# Side-chain replacements in a minibinder against a Pontibacter SpoIIAA-like protein

Target, a SpoIIAA-like protein from Pontibacter: MELYFQNSFVKLSYDKLLRLGKAEWRGRLHGAELREAYLLCHEMINRFSLIRWLADDRLMGSISPADLKWSLEVHVPRMAKSHLKRLARIPSQFEANREAIGVMINKGYTFDSPLELRDFENEKEAMQWLLEPARVSSAATSSF

Starting binder, 66 residues: MEDVEMNMDPETALAVLAELKRHRREHPGDEAYRGSSSRIYRYLIEEFQPYFTEEELEAEDRRQQA

Predicted starting complex, target first:
Amino acid sequence: MELYFQNSFVKLSYDKLLRLGKAEWRGRLHGAELREAYLLCHEMINRFSLIRWLADDRLMGSISPADLKWSLEVHVPRMAKSHLKRLARIPSQFEANREAIGVMINKGYTFDSPLELRDFENEKEAMQWLLEPARVSSAATSSF
Amino acid sequence: MEDVEMNMDPETALAVLAELKRHRREHPGDEAYRGSSSRIYRYLIEEFQPYFTEEELEAEDRRQQA
């Protein structure tokens, strides 16, 4: 994994050979903090043609209604239309975050996208799934 | 000031800055972009300002919209 960007609320890293991106979130992001960080994720995905994504939301705080609205209008469509094939998430310990992300995931189901999304309790299990060999096409395994 | 670390070449930073600037322009008056809340944009400007001009940033913005 190579570092792309890190500050107090986000760490973004990638692996070109695995075509994998990782986002580690910390604290309550709002306004430009959240929106710019998500846009940076999209740029990293596009630039390195990533197909695997690990979202570590364990320490991520709540998302405001205004930021949720923006995320539904901008963030979710961009993720659904990206080159990503698998998104592994480690859910936040904070219920308010899980509820907001749940709304985003449900919005994602409205797109005709091959992106598979699964939750895991830890990074090891998430990585094992992300790195599994590609399966023969199966609509029954899609979570969108 | 918080610790910031990034590993981007100037071409990548230019592309990111152009997108962040365009997004802010398309949301005029949005309180999301008031004051210090634009911390990623400011970090990138501070780190990469010596590597390109406003004209280069505007050219990249046009390229992304083509």
């Amino acid at each position: 994994m190579e570092l792309y960007f890190q500050n107090s609320f986000v760490k973004l890293s990638y692996d070109k050979l695995l075509r994998l991106g990782k986002a580690e979130w910390r604290g309550r992001l709002h306004g430009a903090e959240l929106r710019e960080a998500y846009l940076l994720c999209h740029e990293m995905i596009n630039r390195f043609s990533l197909i695997r994504w690990l979202a570590d939301d364990r320490l991520m705080g709540s998302i405001s209604p205004a930021d949720l609205k923006w995320s539904l209008e901008v963030h979710v469509p961009r993720m659904a239309k990206s080159h990503l094939k698998r998104l592994a998430r480690i859910p936040s310990q904070f219920e308010a975050n899980r509820e907001a992300i749940g709304v985003m995931i449900n919005k994602g189901y409205t797109f005709d996208s091959p992106l598979e999304l699964r939750d895991f309790e830890n990074e090891k299990e998430a990585m094992q799934w992300l790195l599994e060999p590609a399966r023969v096409s199966s609509a029954a395994t899609s979570s969108f | 000031m918080e610790d910031v670390e990034m590993n981007m070449d100037p071409e990548t930073a230019l592309a990111v800055l152009a997108e962040l600037k365009r997004h802010r322009r398309e949301h005029p008056g949005d309180e999301a972009y008031r004051g210090s809340s634009s911390r990623i944009y400011r970090y990138l400007i501070e780190e990469f300002q010596p590597y390109f001009t406003e004209e280069e940033l505007e050219a990249e913005d046009r390229r992304q919209q083509a």

The site on the target comprises a strand from Glu2 to Gln6, the loop that follows it, and a helix face from Ala32 to Arg47, with Trp70, Val74 and Arg78 alongside. The binder covers it with an N-terminal segment, two helices and their connecting loop. All structures and effects on binding are computational predictions, not measurements. Each design is made from the current lead, initially the starting binder.

## The target's strand and adjoining loop

R39E replaces binder Arg39, which lies against target Phe9 and forms a salt bridge with Glu33. The design ranks worse. The glutamate still touches target Phe9 and hydrogen-bonds to Asn7 and Ser8, but a negative charge near Glu33 may outweigh these gains.

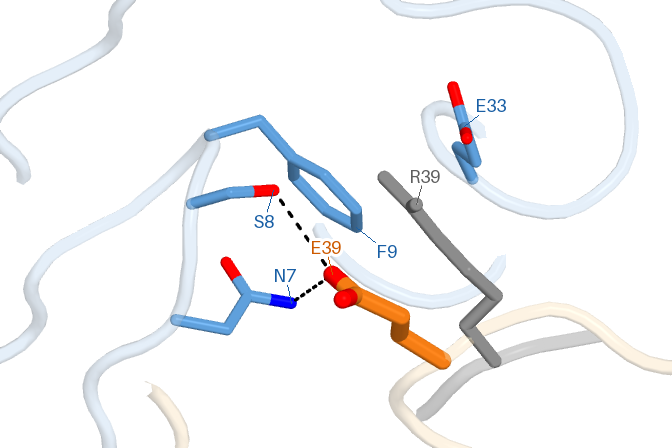
R39E near target Asn7, Ser8, Phe9 and Glu33, with the old side chain gray, the new one orange and target residues blue. Throughout, dashed lines are the polar contacts of just the one model drawn; some don't hold up in repeat predictions, and the text doesn't count them.

E5L+M6D alters the N-terminal segment. Binder Glu5 touches target Leu3 and pairs with the Gln6 backbone, while binder Met6 rests on target Phe5. By the model, this design is less likely to bind. Neither new residue holds a steady contact, and a neighboring backbone bond to target Tyr4 disappears, suggesting that the segment loosens.

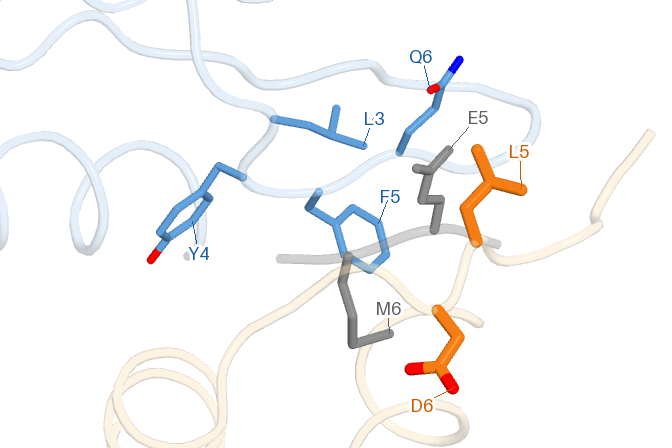
E5L+M6D beside target Leu3, Tyr4, Phe5 and Gln6.

Y43W enlarges a ring in the binder's second helix that meets target Phe5 and Asn7. The replacement is predicted to be deleterious. Tryptophan finds no lasting contact, and binder Ile40 and Tyr41 lose their backbone bonds to target Glu36, perhaps because its bulk shifts the helix.

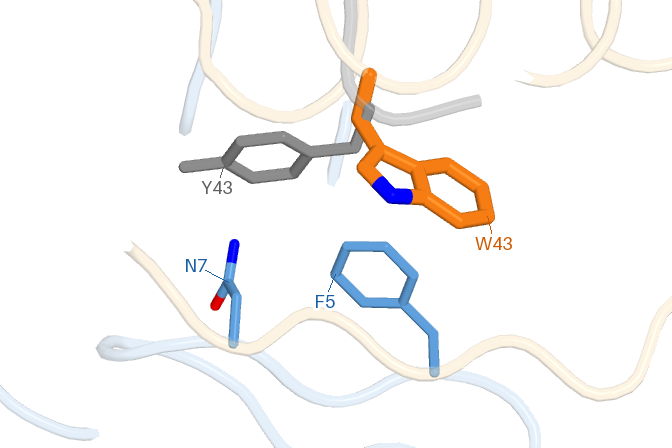
Y43W with target Phe5 and Asn7.

E2L exchanges binder Glu2, which hydrogen-bonds to target Asn7 and Ser8. It ranks worse than the current lead. Leucine only grazes Ser8, and its nonpolar side chain probably suits this polar loop poorly.

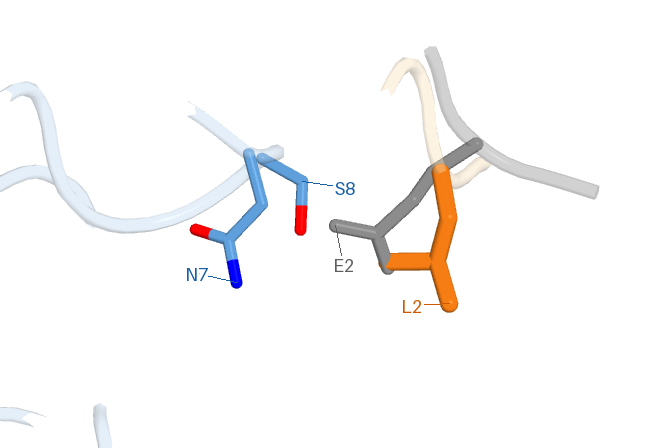
E2L with target Asn7 and Ser8.

M6L+N7W changes binder Met6, which touches target Phe5, and binder Asn7, which bonds to the backbone of target Leu3 and Tyr4. The model makes binding less likely. Leucine only brushes the strand and tryptophan has no stable partner, so either replacement could be responsible.

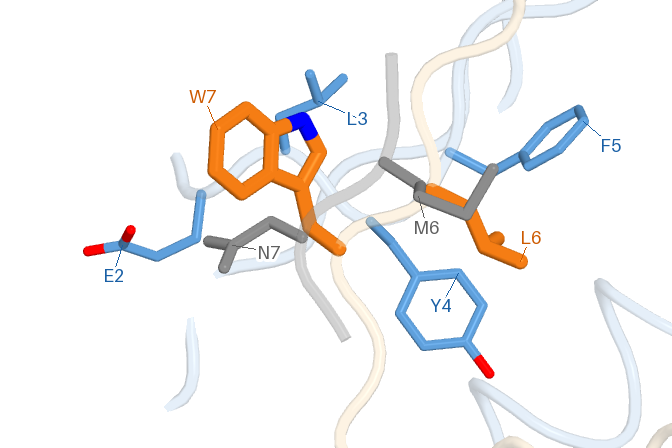
M6L+N7W along target Glu2, Leu3, Tyr4 and Phe5.

M8F+R39T replaces binder Met8, which lies against target Tyr4 and Phe5, and binder Arg39, the partner of target Phe9 and Glu33. The design ranks far better and becomes the current lead. Phenylalanine contacts target Tyr4, threonine makes no steady contact, and binder Arg24 gains a salt bridge with target Glu36. Binder Tyr43 loses its contacts. Aromatic packing or a reseated second helix could explain the gain, but the two replacements are not separated.

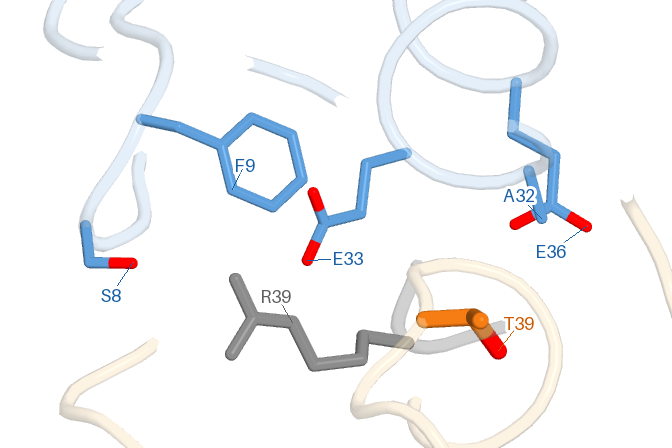
R39T near target Ser8, Phe9, Ala32, Glu33 and Glu36.

## The helix face around target Leu40

F8M+V16L restores methionine in place of binder Phe8, beside target Tyr4, and enlarges binder Val16, which meets target Leu40 and Glu43 from the first helix. The pair is predicted to be strongly deleterious. Both positions keep their partners, while binder Glu19 comes close to the like-charged target Glu43. Loss of the ring, crowding by leucine or both may contribute.

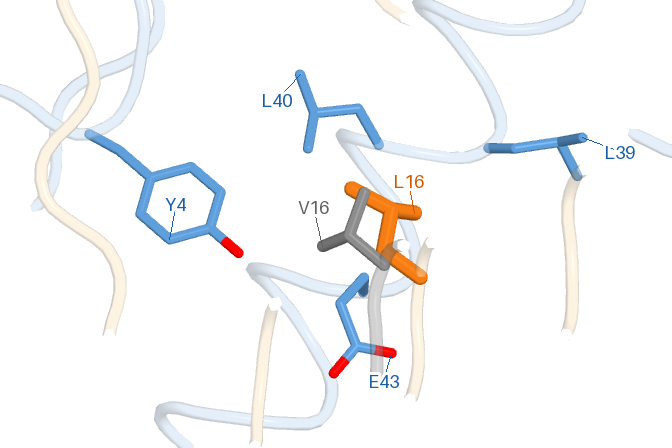
V16L with target Tyr4, Leu39, Leu40 and Glu43.

I40Q alters binder Ile40, which sits in the second helix among target Phe5, Phe9, Glu36, Ala37 and Leu40. It ranks far worse. Glutamine no longer reaches Ala37 or Leu40, and burying an amide in this largely nonpolar pocket is probably costly.

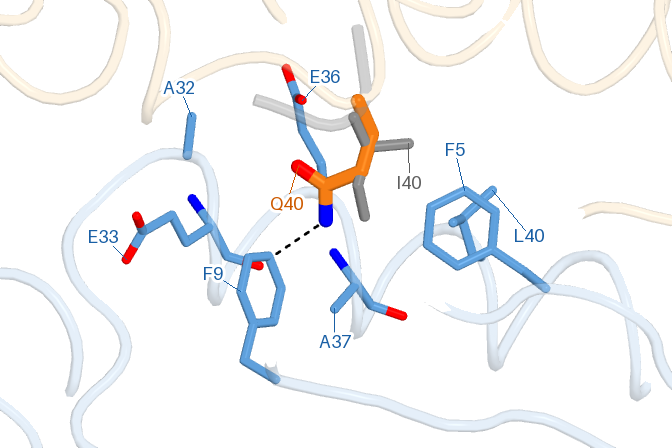
I40Q among target Phe5, Phe9, Glu36, Ala37 and Leu40.

F8I+R24K changes the binder ring against target Tyr4 and the binder arginine paired with target Glu36. By the model, binding becomes far less likely. Isoleucine still touches Tyr4 and lysine keeps the salt bridge. Binder Glu19 again approaches target Glu43, but the contacts do little else to explain so large a drop.

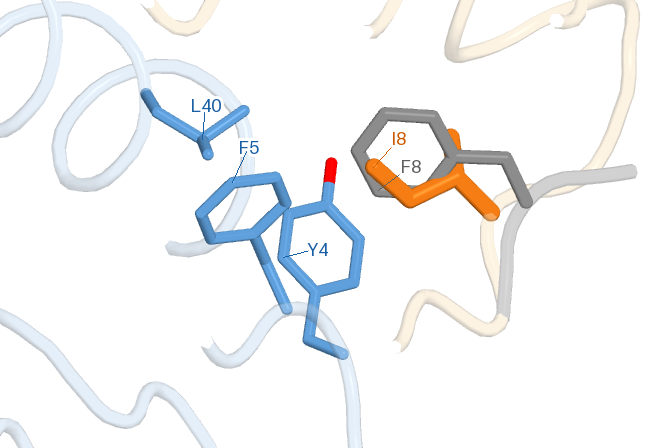
F8I with target Tyr4, Phe5 and Leu40.

V16I adds a carbon to binder Val16, against target Leu40 and Glu43. The design ranks worse. Isoleucine keeps these partners, but binder Glu11 loses a salt bridge to target Arg47 and binder Thr12 leaves target Tyr4. A side chain larger than valine may displace the first helix.

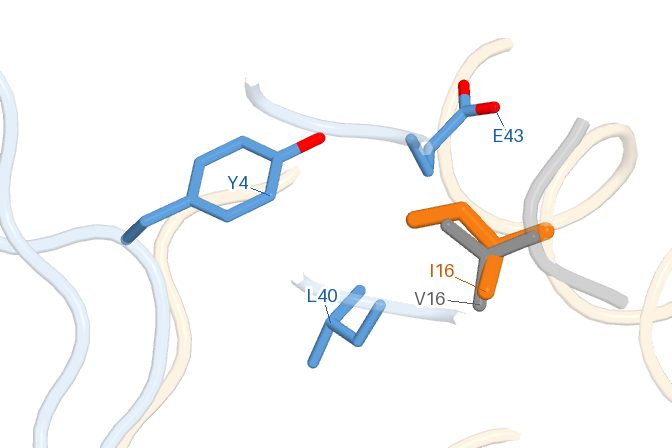
V16I with target Tyr4, Leu40 and Glu43.

E19M replaces binder Glu19, a first-helix residue that forms a salt bridge with target Arg78. The replacement is predicted to be beneficial and joins M8F+R39T in the current lead. Methionine lies across target Leu39, Leu40 and Glu43. Covering the leucines and removing an acid near Glu43 plausibly outweigh the lost salt bridge.

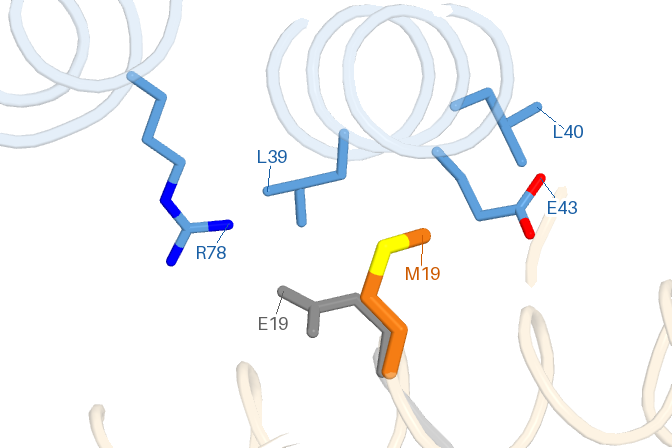
E19M with target Leu39, Leu40, Glu43 and Arg78.

## The strand and the pocket beside it

D3S+F8H changes binder Asp3, which only skims target Gln6 to Ser8, and binder Phe8, against target Tyr4. This design ranks far worse. Serine remains peripheral, and histidine makes no steady contact. The more polar ring is the likelier cause, although it is not tested alone.

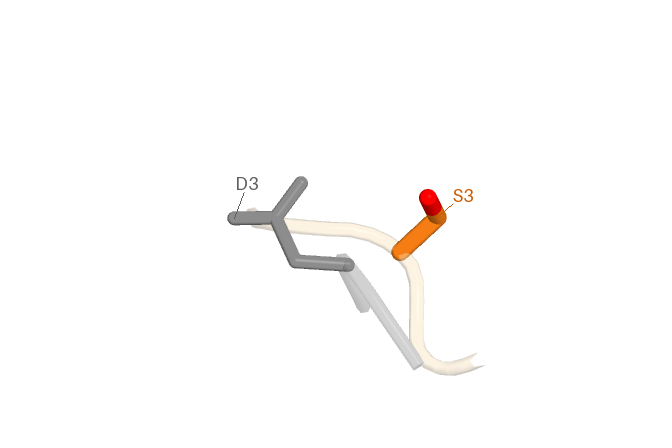
D3S, with no target residue close enough to be drawn.

I40N puts a short amide in place of binder Ile40, in the pocket lined by target Phe5, Phe9, Glu36, Ala37 and Leu40. The predicted effect is strongly deleterious. Asparagine touches target Phe5 and hydrogen-bonds to target Asn7, leaving the other pocket residues. As with glutamine, lost hydrophobic filling is the probable reason.

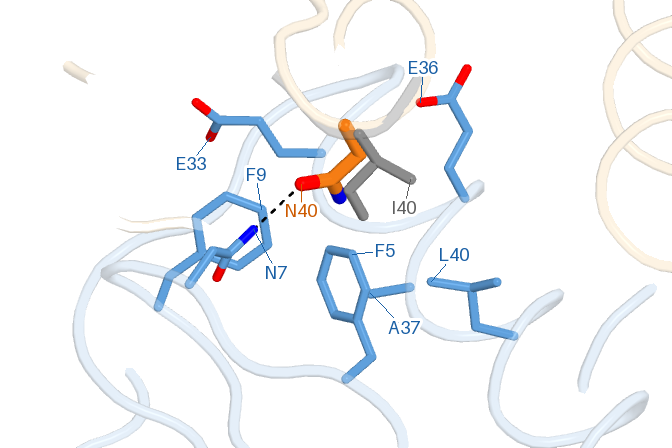
I40N among target Phe5, Asn7, Phe9, Glu36, Ala37 and Leu40.

E5I replaces binder Glu5, which contacts target Leu3 and the Gln6 backbone. It ranks about the same and is not carried forward. Isoleucine preserves both interactions, suggesting that the charge matters little.

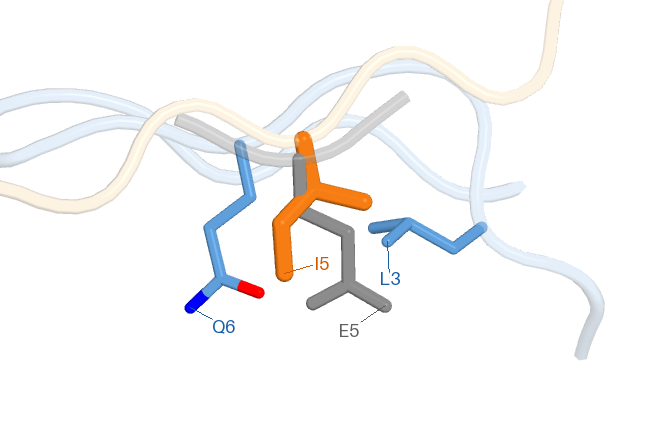
E5I with target Leu3 and Gln6.

## The flanks of the site

H23I+D30W alters binder His23, which touches target Leu39, Trp70 and Val74 and hydrogen-bonds to Trp70, and binder Asp30, a loop residue paired with target Arg35. The design is far less likely to bind, by the model. Isoleucine retains only Leu39, while the new tryptophan lies against Arg35 and Trp70. Binder Met19 also leaves target Leu40 and Glu43. The added ring apparently cannot offset the lost packing, hydrogen bond and salt bridge.

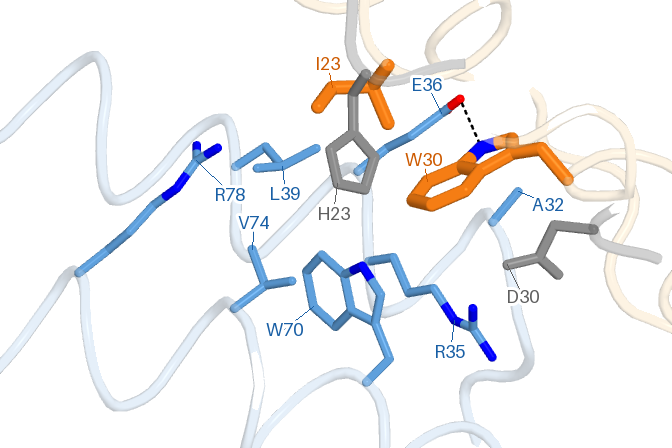
H23I+D30W near target Arg35, Leu39, Trp70 and Val74.

T12S removes a methyl group from binder Thr12, a first-helix residue that contacts target Tyr4 and Arg47 and hydrogen-bonds to the latter. It ranks worse. Serine keeps the hydrogen bond but not the packing, which points to a role for the methyl.

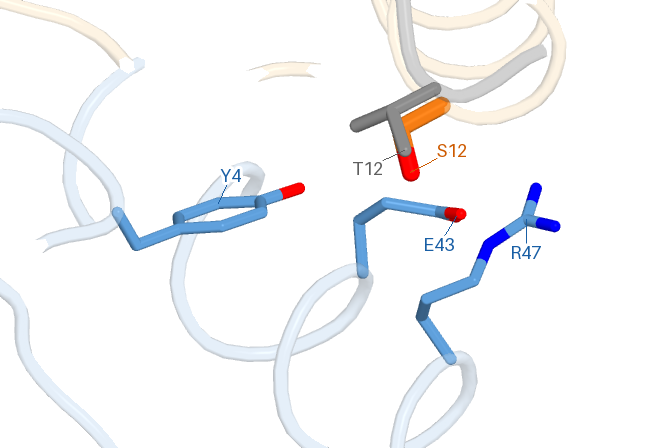
T12S with target Tyr4, Glu43 and Arg47.

V4G removes the side chain of binder Val4, which rests on target Phe5. The replacement is predicted to be strongly deleterious. Glycine makes only glancing contact with target Gln6 and Asn7. Lost nonpolar contact and a more flexible backbone may both count against it.

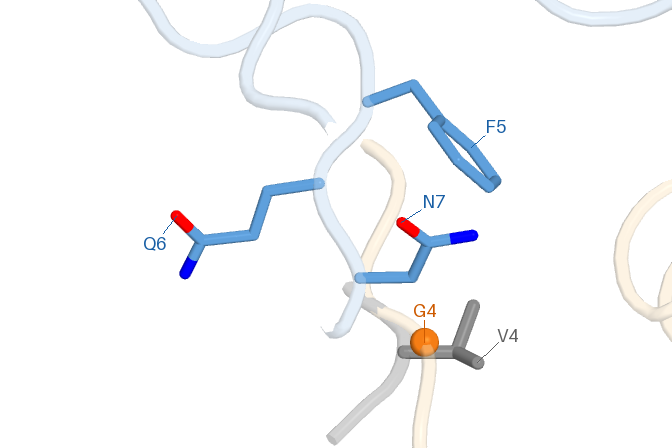
V4G with target Phe5, Gln6 and Asn7.

H23R replaces binder His23, in the first helix against target Leu39, Trp70 and Val74. The design ranks far worse. Arginine keeps only the Leu39 contact and approaches target Arg78. Repulsion may add to the loss of the Trp70 and Val74 contacts, a loss also seen with isoleucine.

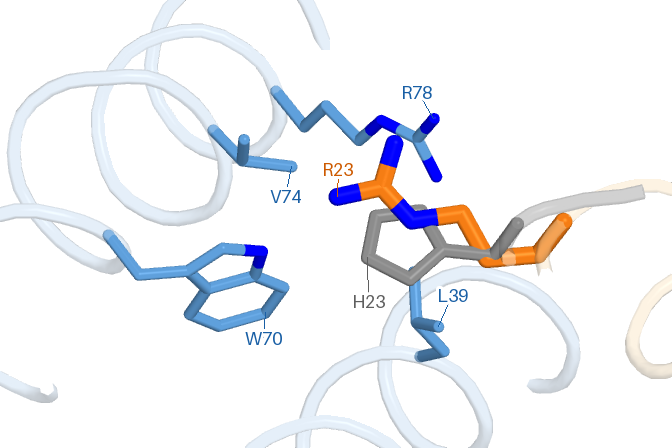
H23R with target Leu39, Trp70, Val74 and Arg78.

E5A+H27W changes binder Glu5, beside target Leu3 and Gln6, and binder His27, which scarcely reaches target Trp70 and Val74. The pair is predicted to be neutral, and the current lead stands. Alanine keeps the backbone bond to Gln6 but loses Leu3, while tryptophan settles against Trp70. The two effects may be small or may cancel.

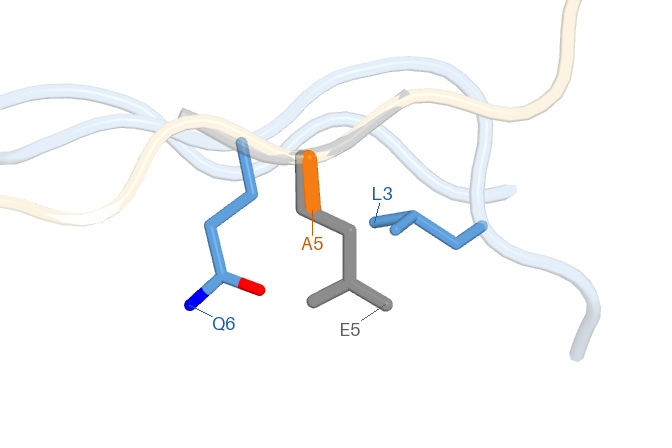
E5A with target Leu3 and Gln6.

## The whole interface

The best design carries M8F+E19M+R39T and ranks far better than the start, with a confidently predicted interface.

Final binder: MEDVEMNFDPETALAVLAMLKRHRREHPGDEAYRGSSSTIYRYLIEEFQPYFTEEELEAEDRRQQA

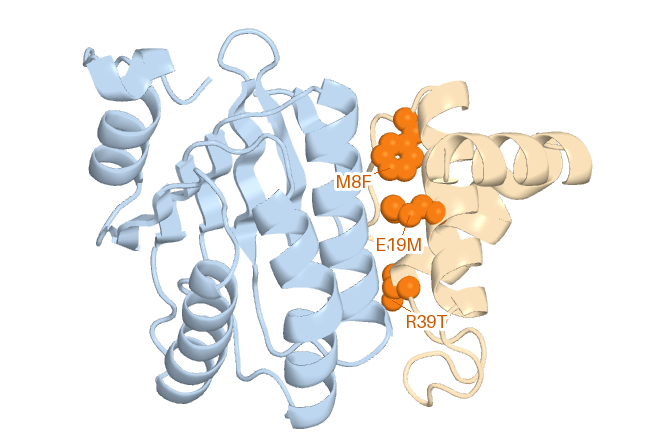
The final complex, with the target pale blue, the binder pale orange and side chains that differ from the start as orange spheres.

Along the target's strand, the predictions favor backbone pairing through binder positions 5 and 7, with nonpolar Val4 and Met6 over target Phe5. The side chain at binder position 5 can vary. Phenylalanine appears preferred at binder position 8, against target Tyr4, although every change there comes with another replacement.

On the helix face, they favor hydrophobic binder Ile40 in the pocket, compact β-branched residues at binder positions 12 and 16, and methionine at 19 over the target's leucines. Binder His23 supplies a ring that both contacts and hydrogen-bonds to target Trp70. Binder Arg24 and Asp30 complement target Glu36 and Arg35, though neither is tested alone.

The predictions argue against amides at binder position 40, glycine at 4, serine at 12, extra bulk at 16 or 43, an acid at 39 and arginine at 23. They do not require every salt bridge to be kept: the best design gives up those at positions 19 and 39 while retaining close nonpolar contact around target Tyr4, Phe5, Leu39 and Leu40.